Client: The site on this target mixes exposed strand backbone, hydrophobic side chains and scattered charges. How does a small protein satisfy all of those at once? The target is 1-(5-phosphoribosyl)-5-((5-phosphoribosylamino)methylideneamino)imidazole-4-carboxamide isomerase from Pseudomonadota, and the binder is a 90-residue minibinder.

Target sequence: MSGLDHNTPRPTEIKLHQKSNELELAFDNGRSFRLPCEFLRVYSPSAEVRGHGPGQETLQVGKRGVEISGIEPVGNYAVVLQFSDGHDSGIYSWDYLYDLGNNHDALWQNYLDRLAEAGASRDPVSDNPLAPKKQGGCGSGGCGSGGCGSK

Starting binder: EDPYRYYFRFSPDGRPWEARIDLRDRGFSVEQLRRIAREVLRRFRRLTRGDEDAYAEVYVEDDGSVVMIARDSEHMRLLIRILRELLAAQ

The two are predicted to dock like this:
Amino acid sequence: MSGLDHNTPRPTEIKLHQKSNELELAFDNGRSFRLPCEFLRVYSPSAEVRGHGPGQETLQVGKRGVEISGIEPVGNYAVVLQFSDGHDSGIYSWDYLYDLGNNHDALWQNYLDRLAEAGASRDPVSDNPLAPKKQGGCGSGGCGSGGCGSK
Amino acid sequence: EDPYRYYFRFSPDGRPWEARIDLRDRGFSVEQLRRIAREVLRRFRRLTRGDEDAYAEVYVEDDGSVVMIARDSEHMRLLIRILRELLAAQ
Repeated sequence: MSGLDHNTPRPTEIKLHQKSNELELAFDNGRSFRLPCEFLRVYSPSAEVRGHGPGQETLQVGKRGVEISGIEPVGNYAVVLQFSDGHDSGIYSWDYLYDLGNNHDALWQNYLDRLAEAGASRDPVSDNPLAPKKQGGCGSGGCGSGGCGSK
Repeated sequence: EDPYRYYFRFSPDGRPWEARIDLRDRGFSVEQLRRIAREVLRRFRRLTRGDEDAYAEVYVEDDGSVVMIARDSEHMRLLIRILRELLAAQ
């Protein structure tokens, strides 16, 4: 297996910053990235987010302010990131983390564009006691499905 | 000043050999953390009894950082899981 060739970037340090809520990744080729926890969450490589192939991704909404609550190494090739919203099924390989870092600006803009197209928001649903789960806001998938390619 | 919560250092072959975890904002005193660190190591040794390659150091620095050292990813992951269990039981 050629996963150990000299061109494969590997981390030297990983730091989770408390105040900025960013994961810092330093690689052995001299590149370094600071990636927001929300960015890592919405681009989680888990099946819940990516699905089982291209075109099956699920747009992640309401993730502003999500934090990484835990980090666990997996072999010599990845980490699991555990998030404050309970998501812990993403295994982030070094190659994937490097790609996320290298492409951060473009991926973030793409995510914002997809939110805008869907009319969705990064903001979590308010926990305000006066904001009950309204029927028009919660239970009606019929509007969306009726408009999507059914004719 | 943006202190880290987790800090990992890796060997050239990608093994995570050092983890540092800052728990000061969780309300633990340094002495409480030192008791937890001793119990992490005790449980690690029990769970790895018979594994000649098992190695761990667990200690707390004066600033309250919990430091864990292991020789491979499996043992580092075990230390992290033991620590998490002990913190949840507090």

Consultant: Structures and binding effects here are all computed, and none is measured. The binder's first strand pairs with the target backbone from Thr12 to Leu16, while its N-terminal loop lies along target residues 17 to 20. Its second helix covers the target stretch from Glu72 to Gly75.

Client: How would you characterise the impact of Y4I on the bound state?

Consultant: The bound state is predicted to be stabilised. Binder Tyr4, in the N-terminal loop, touches only target Lys15, whereas isoleucine reaches both Lys15 and His17. A compact, branched side chain probably fits between them better than a ring. This candidate becomes the current lead.

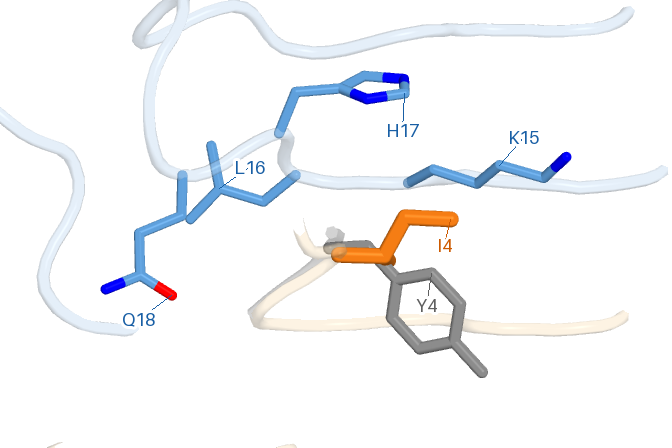
Y4I beside target Lys15 to Gln18, with the old side chain gray, the new one orange and target residues blue. Dashes in these pictures mark polar contacts in a single prediction; the text follows the consensus of the predictions, so the two can differ.

Client: How does D2E fare against the current lead?

Consultant: It is predicted to fare worse. Binder Asp2 hydrogen-bonds to the target's Gln18 to Ser20 loop and forms a salt bridge with target Arg34. Glutamate keeps the bridge but misses the Gln18 backbone, so its extra methylene may be awkward in this turn.

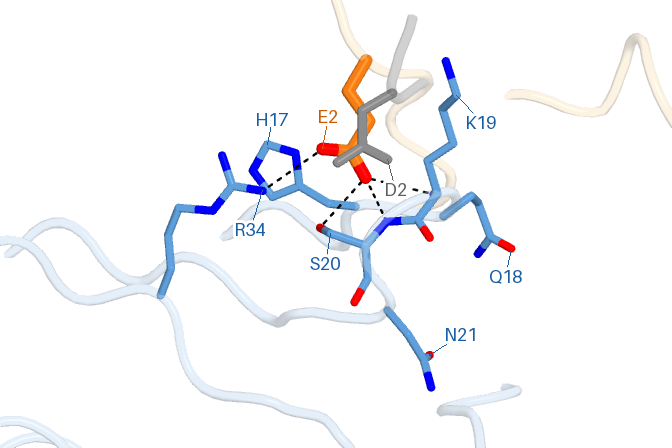
D2E with target His17 to Asn21 and Arg34.

Client: Weaker or stronger: the binder with S73K+R84A?

Consultant: Much weaker, by prediction, and no reliable bound arrangement emerges. Both positions lie in the second helix. In the lead, binder Ser73 hydrogen-bonds to the backbone of target Gly75, and binder Arg84 engages target Glu72 and Gln82. Lysine adds length and alanine removes a charge, but their effects cannot be separated here.

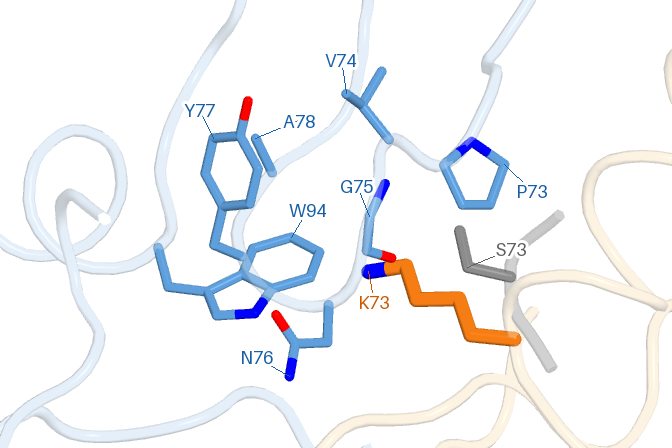
S73K with target Pro73 to Ala78 and Trp94.

Client: What does F8W do to the bound state?

Consultant: It is predicted to destabilise it greatly. Binder Phe8, on the paired strand, rests against target Ile71. Tryptophan keeps that contact and the backbone bond to target Ile14, and also reaches target Glu72, Pro73 and Val79. The extra contacts do not explain the loss, though the larger ring may strain the fit.

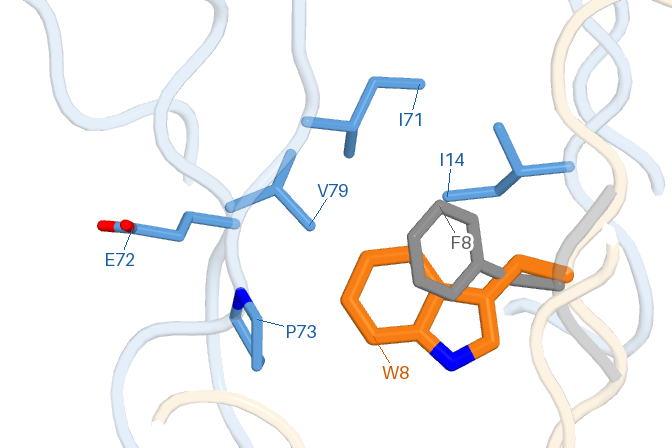
F8W among target Ile14, Ile71 to Pro73 and Val79.

Client: How does R5D+F8W compare with the current lead?

Consultant: It fares far worse in the prediction, and its placement becomes uncertain. In the lead, binder Arg5 pairs with the backbone of target Leu16. Aspartate generally suits strands poorly and may add to the damage, but F8W is already very costly alone.

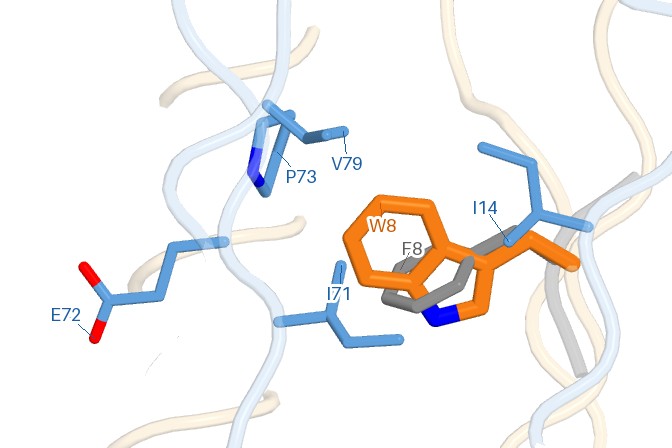
F8W with target Ile14, Ile71 to Pro73 and Val79.

Client: Is the binder weaker or stronger with Y7L+S73G?

Consultant: Stronger, as modelled. On the strand, binder Leu7 gives up the tyrosine's hydrogen bond to target Glu13 but stays against Glu13 and Lys15. In the helix, binder Gly73 trades the serine's contacts with target Gly75 for a backbone hydrogen bond to target Asn76. Binder Phe8 also gains target Pro73, suggesting a closer fit. Neither substitution can take the credit alone, and both join Y4I in the current lead.

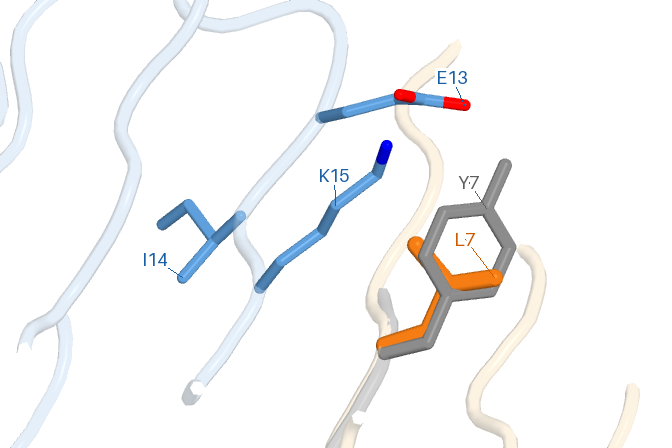
Y7L beside target Glu13, Ile14 and Lys15.

Client: How is the bound state affected by Y6D?

Consultant: It is predicted to be severely destabilised, with no dependable binding position. Binder Tyr6 pairs with the backbone of target Leu16, lies against target Leu16, Gly70 and Ile71, and hydrogen-bonds to the target's Ser69 backbone. Aspartate probably cannot span that surface, and it brings a charge to a largely nonpolar spot.

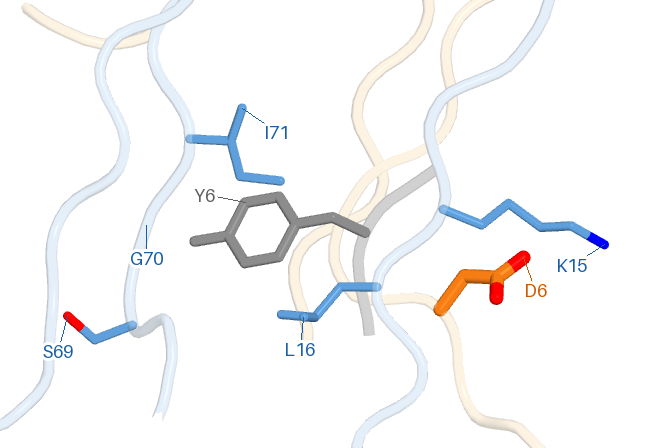
Y6D with target Lys15, Leu16 and Ser69 to Ile71.

Client: How does D2E+I4F fare?

Consultant: Worse than the current lead, according to the prediction. Binder Glu2 again misses the target's Gln18 backbone. Binder Phe4 makes a backbone hydrogen bond to Gln18 but abandons the isoleucine's contacts with target Lys15 and His17. Since D2E is unfavorable without it, the ring's share is unclear.

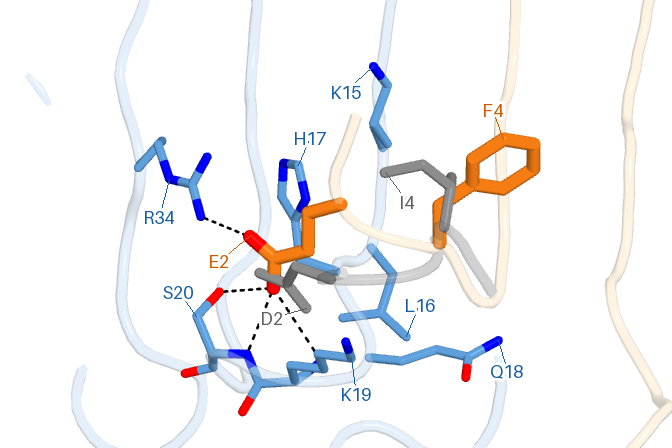
D2E+I4F along target Lys15 to Ser20, with Arg34.

Client: Weaker or stronger with D72M+G73M?

Consultant: Much weaker, the computation suggests. Binder Asp72, just before the helix, only grazes target Asn76, and methionine there finds no lasting partner. Binder Met73 touches target Gly75 but loses the glycine's bond to Asn76, while binder Met76 leaves target Pro73. Added bulk may be propping the helix away, though neither substitution is isolated.

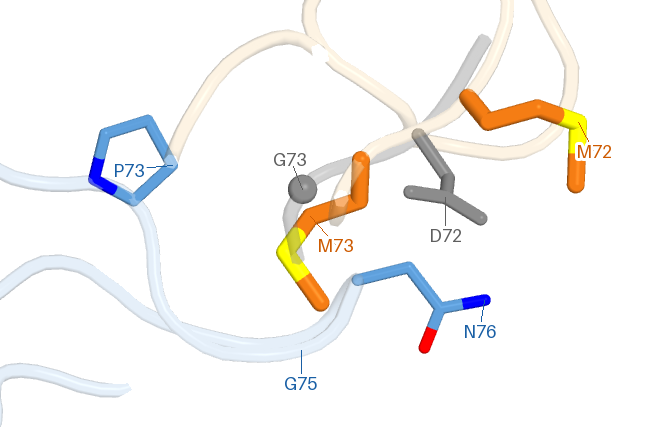
D72M+G73M near target Pro73, Gly75 and Asn76.

Client: What is the impact of R5L on the bound state?

Consultant: It is predicted to be essentially unaltered. Leucine keeps the arginine's backbone pairing and contact with target Leu16. It adds a contact with target Gln18, which loses its hydrogen bond to binder Asp25. The backbone seems to matter more than the positive charge here, and the current lead retains Arg5.

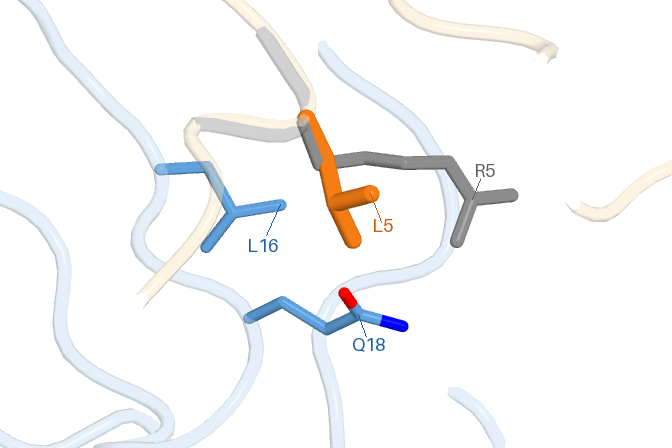
R5L beside target Leu16 and Gln18.

Client: How does the G73N candidate compare?

Consultant: It is expected to fare far worse. Asparagine hydrogen-bonds to the backbone of target Gly75, but the bond to target Asn76 disappears. Binder Pro16 also loses Asn76, and binder Met76 and Arg77 lose target Pro73. This lone substitution suggests that a side chain here obstructs the helix's close approach, even when it finds a polar partner.

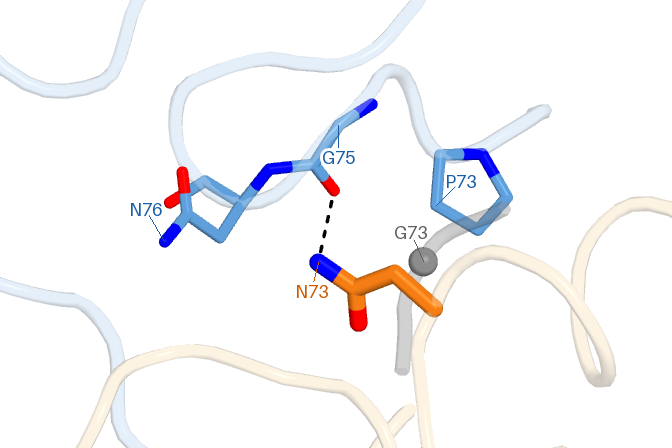
G73N facing target Pro73, Gly75 and Asn76.

Client: Does I4M+R77W make the binder weaker or stronger?

Consultant: Much weaker, in the model. Binder Met4 keeps target Lys15 but loses His17. In the helix, tryptophan hydrogen-bonds to target Glu72 but gives up binder Arg77's salt bridge to it and its contact with target Pro73. Binder Gly73 also loses target Asn76. Either substitution could contribute.

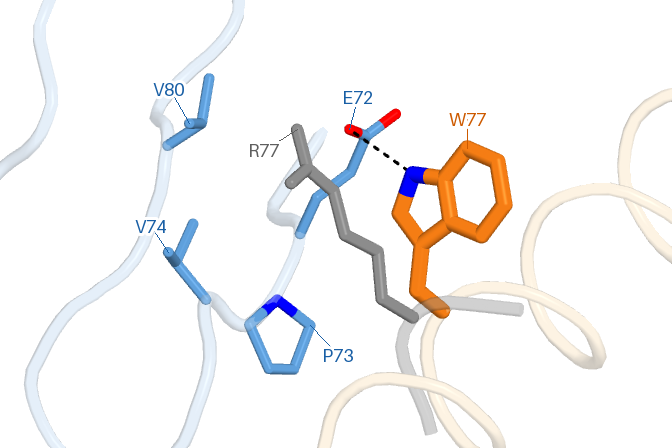
R77W with target Glu72 to Val74 and Val80.

Client: How would you describe the bound state with R84W?

Consultant: About unaltered, by prediction. Binder Arg84's salt bridge to target Glu72 and hydrogen bond to target Gln82 both vanish, and tryptophan makes no persistent contact. Those bonds appear dispensable, perhaps because other helix arginines lie near Glu72. That points tentatively to the lysine as the larger problem in S73K+R84A. The current lead is unchanged.

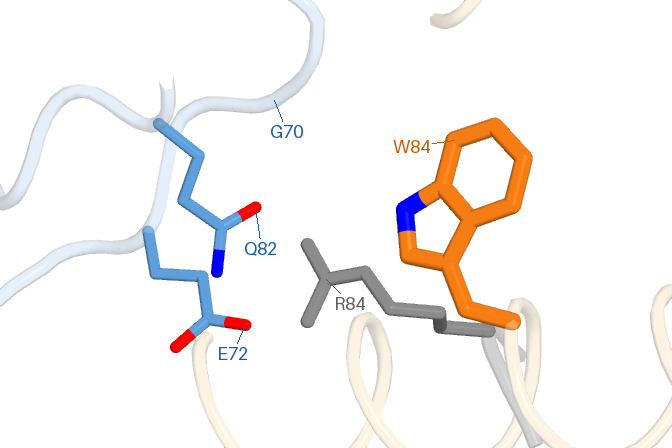
R84W near target Gly70, Glu72 and Gln82.

Client: How does L7I+R77E fare against the current lead?

Consultant: Far worse, as predicted. Binder Ile7 touches target Glu13 and Lys15 just as leucine does. Binder Glu77 keeps target Pro73 and bonds to the Gly75 backbone, but the salt bridge to target Glu72 is gone. Placing like charges close together is the likelier cause, although the pair leaves that unproven.

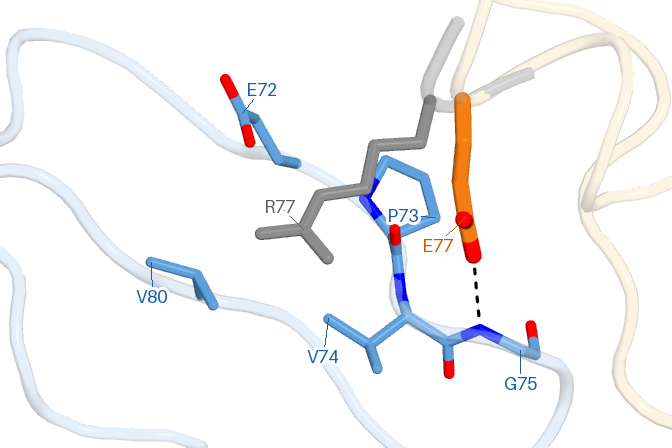
R77E with target Glu72 to Gly75 and Val80.

Client: Weaker or stronger: F10Q+G73V?

Consultant: The prediction is much weaker. Binder Phe10, on the paired strand, covers target Pro11 to Ile14 and Trp94, whereas glutamine keeps only the backbone bond to Thr12. Binder Val73 touches target Pro73 and Gly75 but loses Asn76. Both lost aromatic packing and crowding at the helix are plausible causes.

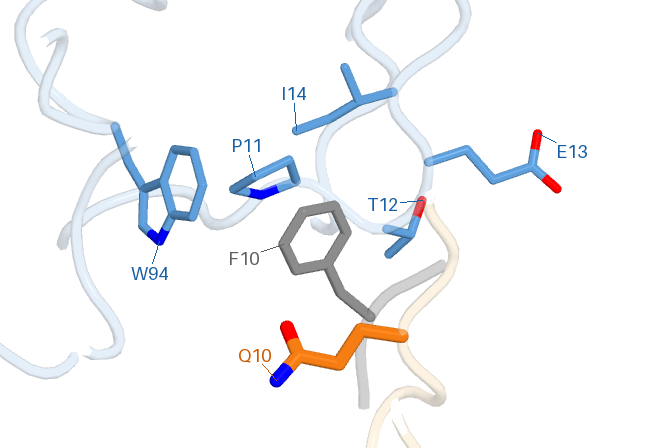
F10Q beside target Pro11 to Ile14 and Trp94.

Client: What effect does P3Y+M76V have on the bound state?

Consultant: Little or none is predicted. Binder Tyr3 preserves the proline's backbone pairing with target Gln18 and its contacts with Gln18 and Lys19. Binder Val76 still meets target Pro73, as methionine does. Binder Asp2 loses target His17 and the Arg34 salt bridge, with no evident net cost. Neither substitution is carried forward.

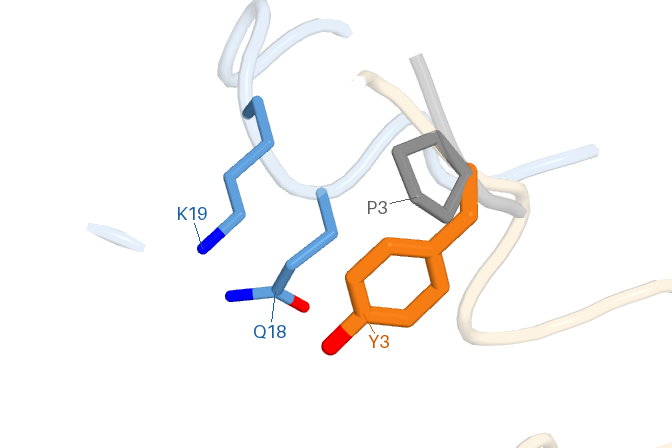
P3Y beside target Gln18 and Lys19.

Client: How does R77N compare with the current lead?

Consultant: It fares worse in the prediction. Asparagine hydrogen-bonds to the backbone of target Pro73, but lacks the arginine's packing and its salt bridge to target Glu72. With no accompanying substitution, this supports a preference for a long, positive side chain at binder position 77.

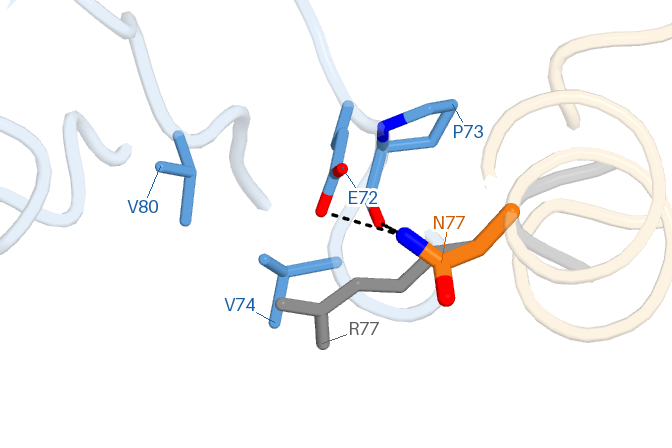
R77N with target Glu72 to Val74 and Val80.

Client: And with D2E+I4L, is the binder weaker or stronger?

Consultant: Weaker, as computed. Binder Glu2 retains the aspartate's partners this time, including the target's Gln18 backbone, and binder Leu4 still touches target Lys15 and His17. The contacts do not account for the decline. Every candidate containing D2E falls behind, so the missing Gln18 bond in the others cannot be the whole explanation.

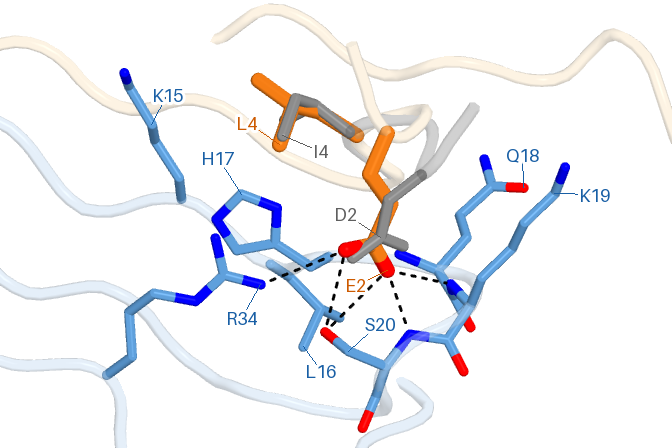
D2E+I4L along target Lys15 to Ser20, with Arg34.

Client: Which design comes out best overall?

Consultant: The one carrying Y4I+Y7L+S73G. It is predicted to bind far better than the starting design, with a confidently modelled interface.

Final binder: EDPIRYLFRFSPDGRPWEARIDLRDRGFSVEQLRRIAREVLRRFRRLTRGDEDAYAEVYVEDDGSVVMIARDGEHMRLLIRILRELLAAQ

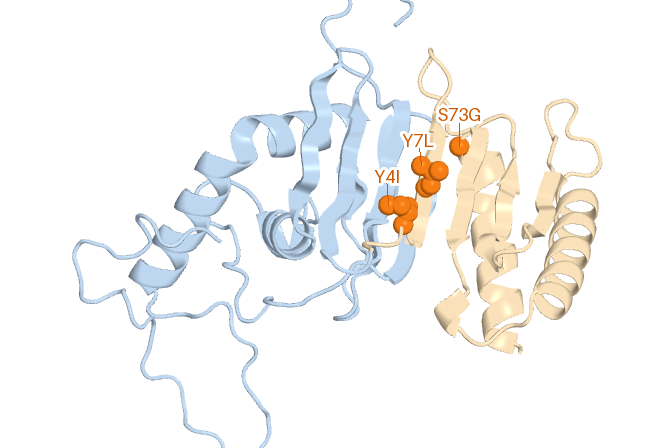
The final complex, with the target pale blue, the binder pale orange and side chains that differ from the start as orange spheres.

Client: What does this target want from a binder?

Consultant: The predictions favor a strand paired with the target backbone from Thr12 to Leu16, carrying aromatics of the appropriate size. Binder Tyr6 covers target Leu16 and Ile71, and binder Phe8 fits against Ile71 and Pro73. Binder Phe10 lies on target Trp94, though its only replacement comes with another substitution. Aspartate is favored at binder position 2 and isoleucine at 4, with leucine at 7 supported only jointly with Gly73.

On the helix, the predictions favor glycine at binder position 73, close to target Asn76, and arginine at 77, facing target Glu72. Binder positions 3, 5, 76 and 84 appear more tolerant, on limited evidence. They argue against glutamate at binder position 2, aspartate at 6, tryptophan at 8, added bulk at 73 and loss of the positive charge at 77.